Researcher: How does a nanobody grip a mostly helical surface where hydrophobic side chains lie among charged ones? That is the problem posed by this site on 4a-hydroxytetrahydrobiopterin dehydratase from Burkholderiales.

The target sequence is: MNAPHTSCDQHARVPVLDITAIATHLNRVPQWKIEDERLTRSFHFSTAAEAAVFVNRVAAMAESCNHHPRVDWWKRDVTLELYTHKSNGLTVRDFEFAETCDPLSEAIA

The starting nanobody is: QVQLVESGGGLVQVGGSLRLSCVVSGSISIFSVMGWYRQAPGKRREMVADIYRNGITFYAGSVKGRFTISRDNAKKTSYLQMNNVKPEDTGVYYCRLIQGGSYWGQGTQVTVSS

Backbone model:
């Protein structure tokens, strides 16, 4: 039986990672942790202006990828929380986002 | 593996223009950020410009209005158009790709002469 020629489901959600896969992906982002089922990291900057630059870069990446973290900015501190709402869980996209945030934060310092 | 190759550096007169190119070989993430950095002798490497996959850009204040970064996703290439160059723009220019870490080009020398 031959299916129609559709090579991918453009509306398919990215698969949710199981606990073993999450543990493996965490090795790539050692400064991040799972907190309340969210991939989370807090960043501390020397000045509020530097924190603002970081927030703007994170926002730009979120728009570029259509993948938006929760961002909590207070003075010189920024906390990011990643989750894939469409998949109702953590996915590889959360980890790829996190991996990119780390060097973006270093470029400001 | 990912490799970055810069081209277009050289000598340019004050007030002149120069265009740098950076071609990426290998896979590029949808989360990737391409950028240009520069380093003058005795100074820290500094960000010049960044560009996101969707074309959003950021510039250092010292180059805003004079330099333009662009990106061709199909060619895996970023460009830095340097206009109205100043002596302070002299340095080694490095392209950068951020995706799960950082990848850097070898650097290309830009020298602004009077």
């Amino acid at each position: 039986m031959n299916a129609p020629h559709t090579s991918c489901d453009q509306h398919a959600r990215v698969p949710v990672l199981d606990i073993t896969a999450i543990a493996t992906h965490l090795n790539r982002v050692p400064q991040w942790k799972i907190e309340d089922e969210r991939l989370t990291r807090s960043f501390h900057f020397s000045t509020a202006a530097e924190a603002a630059v970081f927030v703007n870069r994170v926002a730009a990446m979120a728009e570029s990828c259509n993948h938006h973290p929760r961002v909590d900015w207070w003075k010189r501190d920024v906390t990011l929380e990643l989750y894939t709402h469409k998949s109702n869980g953590l996915t590889v996209r959360d980890f790829e986002f996190a991996e990119t945030c780390d060097p973006l934060s270093e470029a400001i310092a | 593996q990912v490799q970055l190759v810069e081209s277009g550096g050289g000598l340019v007169q004050v007030g002149g223009s120069l265009r740098l190119s950076c071609v990426v070989s290998g896979s590029i993430s949808i989360f990737s950020v391409m950028g240009w950095y520069r380093q003058a002798p005795g100074k820290r490497r500094e960000m010049v410009a960044d560009i996101y996959r969707n074309g959003i850009t950021f510039y250092a204040g010292s180059v805003k209005g004079r330099f333009t970064i662009s990106r061709d996703n199909a060619k895996k290439t970023s460009y830095l158009q340097m206009n109205n160059v100043k002596p302070e723009d002299t340095g080694v220019y490095y392209c950068r790709l951020i995706q799960g870490g950082s990848y850097w080009g070898q650097g290309t020398q830009v020298t602004v002469s009077s």

Modeller: It has to cover the nonpolar patches while accommodating the charges around them. All structures and outcomes here are computed, and none is measured. Residues are numbered sequentially along each chain, without an antibody numbering scheme. Each variant is built on and compared with the incumbent, the best design so far.

Researcher: The binder's Tyr52, in CDR2, rests against target Ala60 and Met61 and hydrogen-bonds to the backbone of Arg57. What does Tyr52 to Asn do?

Modeller: It is predicted to be harmful. The model finds no reliable binding arrangement, perhaps because a short amide cannot cover the nonpolar patch as a ring does.

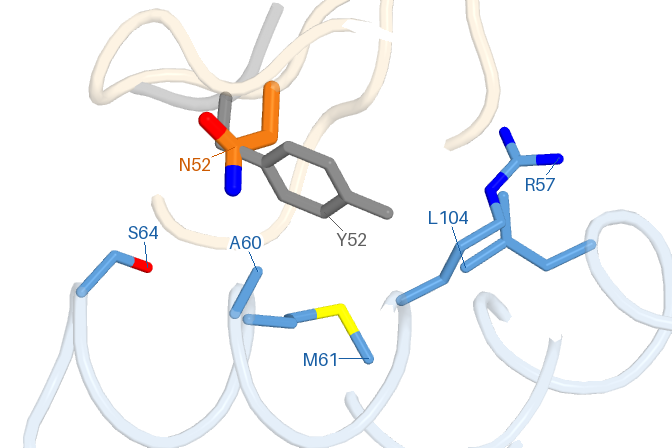
Tyr52 to Asn near target Arg57, Ala60 and Met61, with the old side chain gray, the new one orange and target residues blue. Only one of the repeated predictions is pictured each time, with dashes for its possible hydrogen bonds; some don't hold up in repeat predictions, and the text doesn't count them.

Researcher: And Tyr52 to Ser, which keeps a hydroxyl at that position?

Modeller: That variant is also expected to be a weaker binder, with an uncertain placement. Serine's hydroxyl probably lies too near the backbone to stand in for tyrosine's, and the ring is gone.

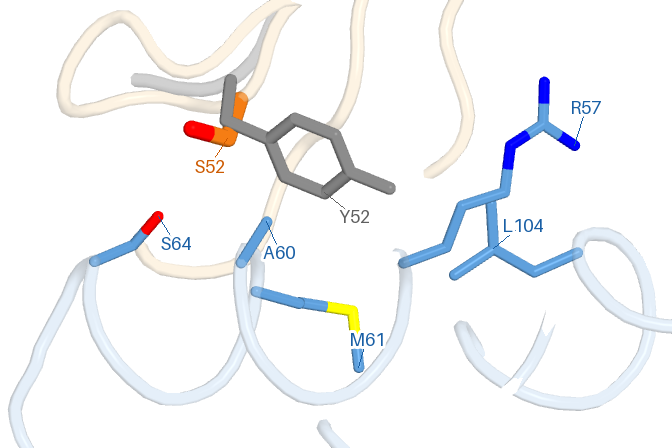
Tyr52 to Ser near target Arg57, Ala60 and Met61.

Researcher: Consider Tyr52 to Ile with Asp50 to Ser. The binder's Asp50, also in CDR2, forms a salt bridge with target Arg57.

Modeller: By the model, this is less likely to bind, and no dependable complex emerges. Isoleucine is hydrophobic but lacks a flat face, while serine has no charge to offer arginine. Either could matter.

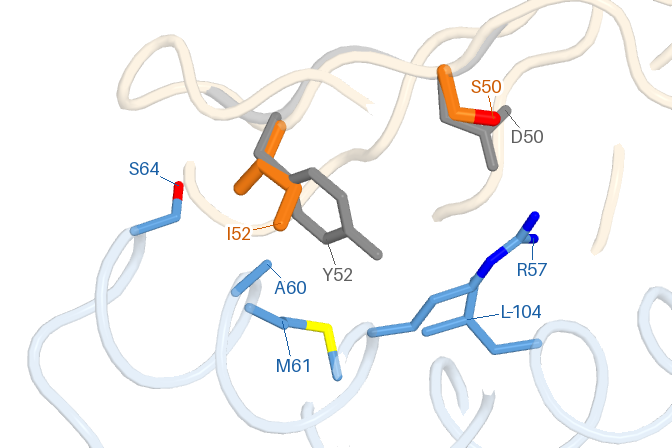
Tyr52 to Ile and Asp50 to Ser, overlaid on the incumbent's pose near target Arg57, Ala60 and Met61.

Researcher: What about Tyr52 to Lys with Asn54 to Asp? Asn54, in CDR2, contacts target Ser64 and makes a backbone hydrogen bond to it.

Modeller: The pair is predicted to be harmful, and the docking is unresolved. Lysine may bring a positive charge too near target Arg57, though the aspartate could share the blame.

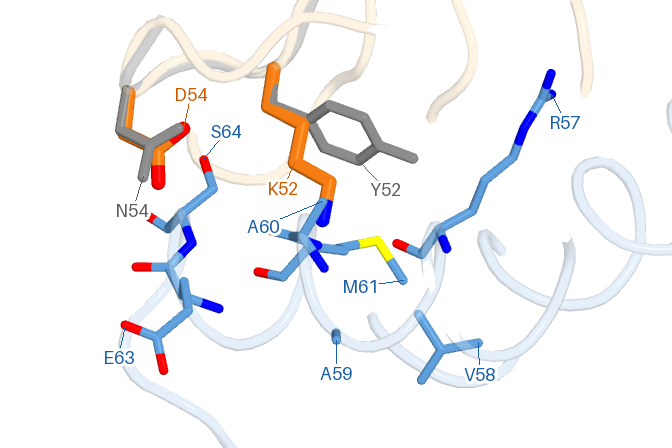
Tyr52 to Lys and Asn54 to Asp, overlaid on the incumbent's pose near target Arg57, Met61 and Ser64.

Researcher: In CDR1, Phe31 nestles against target Cys65, Arg93, Glu96 and Phe97. In CDR3, Gly100 grazes target Glu99 and Thr100. How does Phe31 to Arg with Gly100 to Leu fare?

Modeller: It is expected to be a weaker binder. With no trustworthy arrangement to inspect, I can only suspect that arginine suits the partly hydrophobic recess poorly. Leucine's effect is not separable.

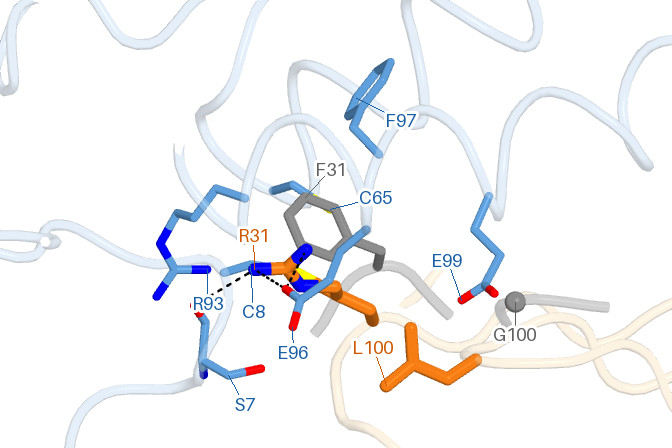
Phe31 to Arg and Gly100 to Leu near target Cys65, Arg93, Phe97 and Glu99.

Researcher: Take Phe58 to Tyr with Ser102 to Ala. Phe58, in CDR2, lies against target Asn56, Arg57 and Ala60, while Ser102, in CDR3, brushes target Pro103.

Modeller: Modest as they look, these replacements are together predicted to be harmful. The nanobody's position becomes uncertain, and the contacts do not explain why.

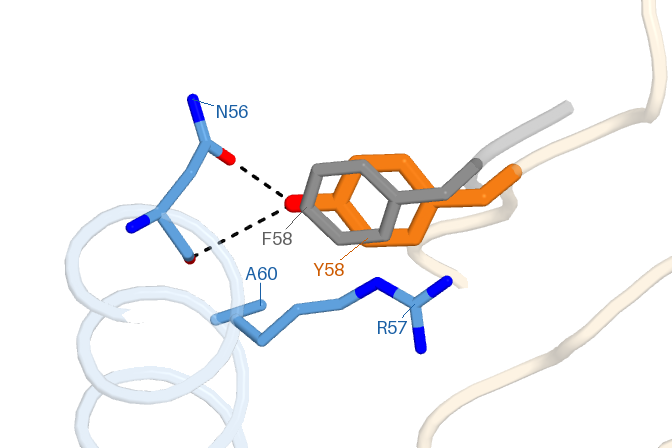
Phe58 to Tyr near target Asn56, Arg57 and Ala60.

Researcher: Suppose Tyr52 to Asn is combined with Arg53 to Phe. That CDR2 arginine makes only glancing contact with target Ser64.

Modeller: The model rates this variant less likely to bind and cannot place it securely. Asn52 is unfavorable alone, and a ring next door evidently does not rescue it.

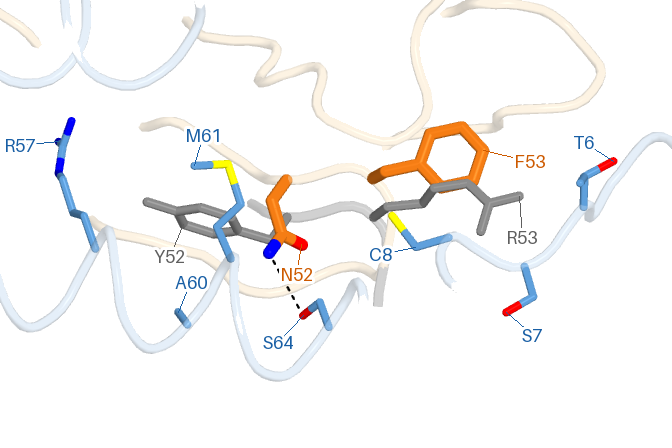
Tyr52 to Asn and Arg53 to Phe near target Cys8, Arg57, Met61 and Ser64.

Researcher: What of Gly100 to Arg with Ser102 to Arg? The old residues only skim the target, at Glu99 and Thr100, and at Pro103, respectively.

Modeller: This is expected to be a much stronger binder, and it becomes the incumbent. Arg100 reaches target Glu99 and Arg28, despite the latter's like charge, and Arg102 meets target Ala107. Elsewhere, Ile30 gains target Cys65 and Phe31 gains His67. Asn54 trades its hydrogen bond to target Ser64 for one to the Glu63 backbone, and Tyr52 loses its hydrogen bond. Longer side chains plausibly extend the interface, but neither replacement can be credited alone.

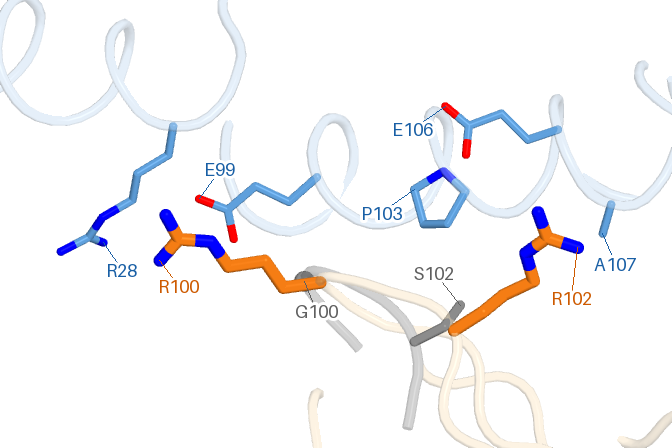
Gly100 to Arg and Ser102 to Arg near target Arg28, Glu99, Glu106 and Ala107.

Researcher: Arg53 now has a backbone hydrogen bond to target Ser64, and Gln99, in CDR3, lightly touches target Glu99, Thr100 and Pro103. What follows from Arg53 to Ser with Gln99 to Gly?

Modeller: A weaker binder is expected. Ser53 hydrogen-bonds to target Ser64, the Gly99 backbone to Thr100, and Arg102 forms a salt bridge with Glu106. However, Asn54 and Ile56 lose their hold on target Glu63, and Arg102 leaves Ala107. The new polar contacts apparently do not repay those losses.

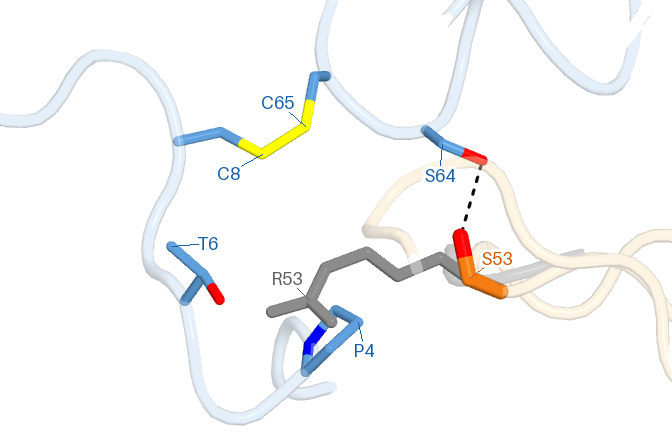
Arg53 to Ser near target Thr6, Cys8 and Ser64.

Researcher: Ser29, in CDR1, has only marginal contact with target Thr100. What about Ser29 to Gly?

Modeller: That is predicted to be helpful and is carried forward. Gly29 itself just brushes target Glu96, but Ile30 now leans on that glutamate and makes a backbone hydrogen bond to it. Arg100 gains a salt bridge with target Glu99, while Phe31 loses Arg93. Glycine's flexibility may let the loop settle more favorably.

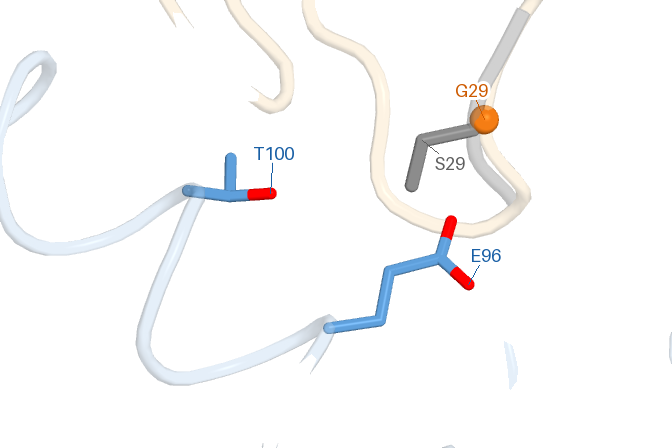
Ser29 to Gly near target Glu96 and Thr100.

Researcher: And Asp50 to Phe with Arg102 to Lys? Asp50 still pairs with target Arg57, and Arg102 lies against target Ala107.

Modeller: By the model, this variant is far less likely to bind, and it has no convincing fit. Phenylalanine removes the salt bridge and adds bulk, whereas lysine keeps its charge, so I suspect position 50 more, without proof.

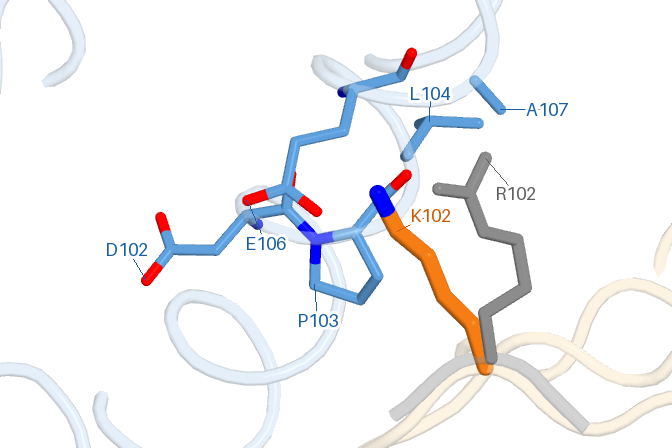
Arg102 to Lys, overlaid on the incumbent's pose near target Pro103, Glu106 and Ala107.

Researcher: Ile56, in CDR2, touches target Ala60 and Glu63, and Phe58 covers Asn56, Arg57 and Ala60. How about Ile56 to Val with Phe58 to Arg?

Modeller: The pair is predicted to be very harmful, leaving the binding geometry undetermined. Valine shortens the hydrophobic reach, and arginine may be repelled by target Arg57.

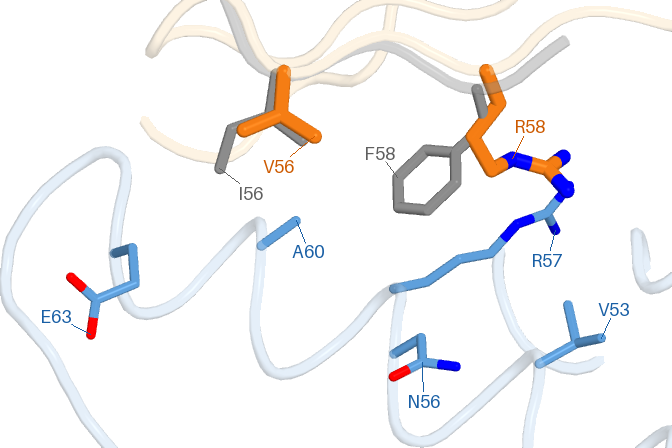
Phe58 to Arg and Ile56 to Val near target Asn56, Arg57, Ala60 and Glu63.

Researcher: Then consider the opposite charge, Phe58 to Glu, with Gln99 to Asn, whose old side chain skims target Glu99, Thr100 and Pro103.

Modeller: This is expected to be a much weaker binder. Glu58 hardly meets target Arg57, and Asp50 loses its salt bridge. Ile30 parts from target Glu96 and Ile56 from Glu63, although Asn99 makes a backbone hydrogen bond to Thr100 and Phe31 regains Arg93. A complementary charge seems a poor substitute for the ring's coverage.

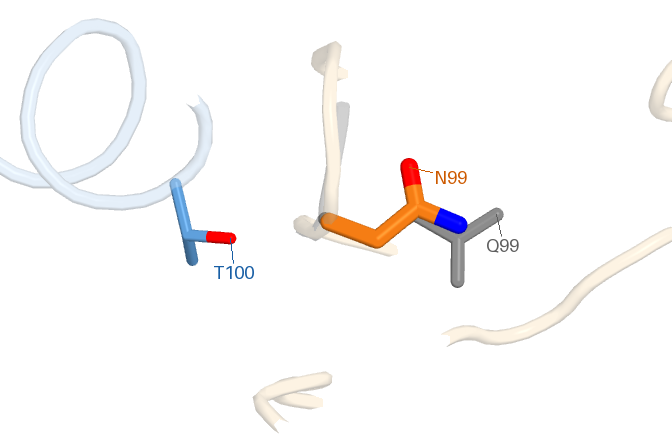
Gln99 to Asn near target Thr100.

Researcher: What if Phe58 to Glu comes with Phe31 to Val? In the incumbent, Phe31 contacts target Met61, Cys65, His67, Glu96, Phe97 and Thr100.

Modeller: The model makes this far less likely to bind and gives no credible placement. Valine probably underfills the recess, but Glu58 also appears in the previous variant, so valine's own cost is unclear.

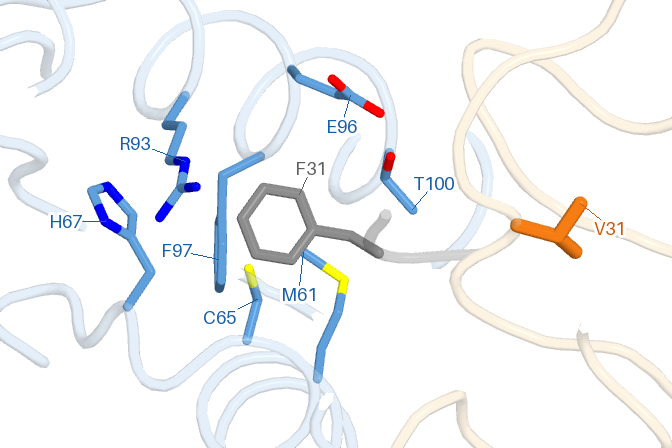
Phe31 to Val, overlaid on the incumbent's pose near target Met61, Cys65, His67 and Phe97.

Researcher: Ser32, in CDR1, has no persistent target contact, and Tyr52 lies against target Arg57, Ala60 and Met61. What do Ser32 to Ala and Tyr52 to Phe do?

Modeller: Together they are predicted to be helpful, and both are kept. Phe52 touches the same residues, and Ala32 still makes no lasting contact. With tyrosine's hydrogen bond already gone, shedding the hydroxyl may spare the cost of burying it, though alanine could contribute through loop shape.

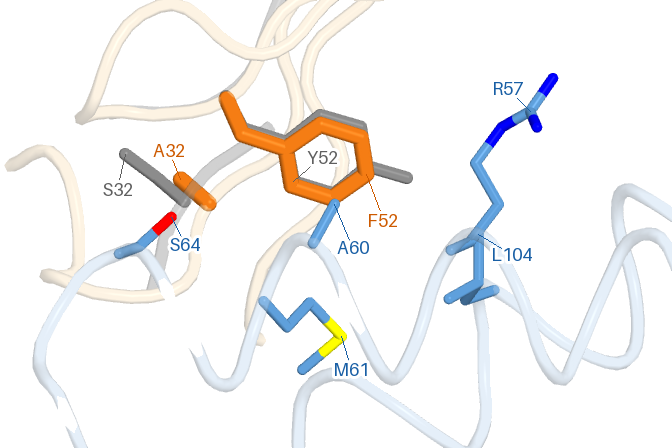
Tyr52 to Phe and Ser32 to Ala near target Arg57, Ala60 and Met61.

Researcher: How about Asn54 to Gly with Arg100 to Asn? Asn54 contacts target Glu63 and Ser64 and hydrogen-bonds to the Glu63 backbone. Arg100 forms a salt bridge with target Glu99 and lies against Arg28.

Modeller: The variant is expected to be a stronger binder and takes over as incumbent. Gly54 only grazes target Ser64, and Asn100 keeps contact with Glu99, without the salt bridge. Relief from repulsion by target Arg28, or an easier CDR2 turn, may outweigh the lost bonds.

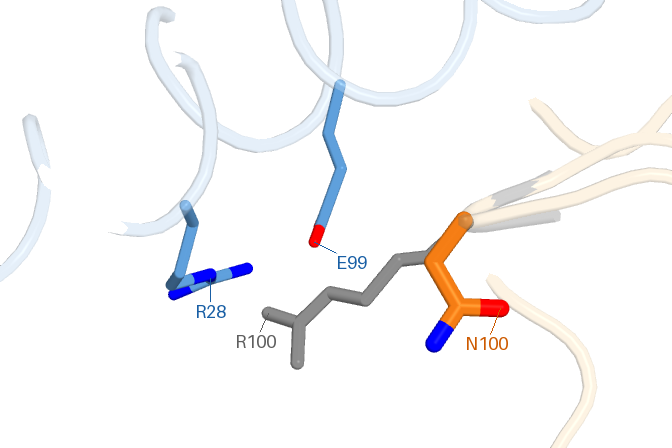
Arg100 to Asn near target Arg28 and Glu99.

Researcher: Val33, in CDR1, makes no consistent target contact, and Gly101, in CDR3, brushes target Pro103. What about Val33 to Asn with Gly101 to Met?

Modeller: That combination is predicted to be very harmful, with no well-defined complex. The sparse contacts do not explain it, though methionine might crowd the helix or asparagine disturb the loops.

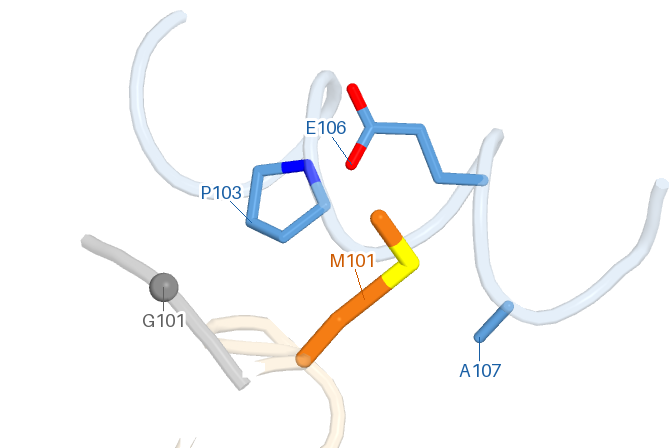
Gly101 to Met, overlaid on the incumbent's pose near target Pro103, Glu106 and Ala107.

Researcher: Which design comes out best overall?

Modeller: The one carrying Gly29, Ala32, Phe52, Gly54, Asn100 and Arg102. It is expected to be a much stronger binder than the start, and its interface is modelled with confidence.

Its sequence is: QVQLVESGGGLVQVGGSLRLSCVVSGSIGIFAVMGWYRQAPGKRREMVADIFRGGITFYAGSVKGRFTISRDNAKKTSYLQMNNVKPEDTGVYYCRLIQNGRYWGQGTQVTVSS

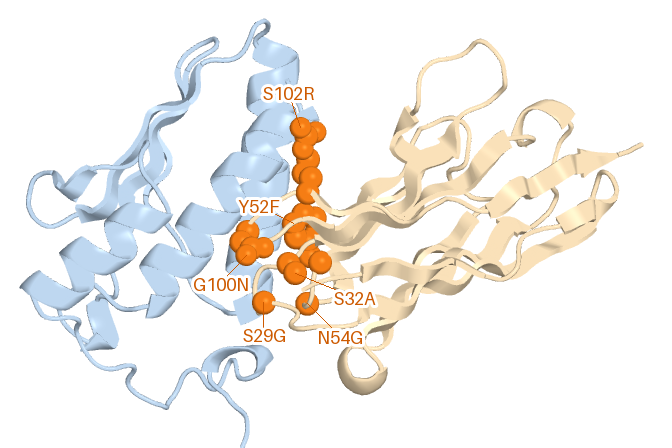
The whole final complex, with the target pale blue, the binder pale orange and side chains that differ from the start as orange spheres.

Researcher: So what does this target want from a binder?

Modeller: The predictions favor an aromatic core. Binder Phe31 fills the recess by target Met61, Cys65, His67 and Phe97, while Phe52 and Phe58 cover the helix around Arg57 and Ala60, with acidic Asp50 pairing with Arg57. Hydrophobic Ile30, Ile56 and Ile98 add contact at target Cys8 and Cys65, Ala60, and Pro103 and Leu104, respectively. At the rim, Arg53 hydrogen-bonds to the target's Thr6 backbone, neutral Asn100 meets Glu99, and long Arg102 reaches Glu106 and Ala107.

They also favor glycine at binder position 29 and, less certainly, at 54 and 101. They disfavor exchanging the rings for small or charged side chains, removing the acid at 50, and giving up snug packing for extra polar bonds. Most replacements come in pairs, so these preferences are firmest at positions 29 and 52, where single replacements support them.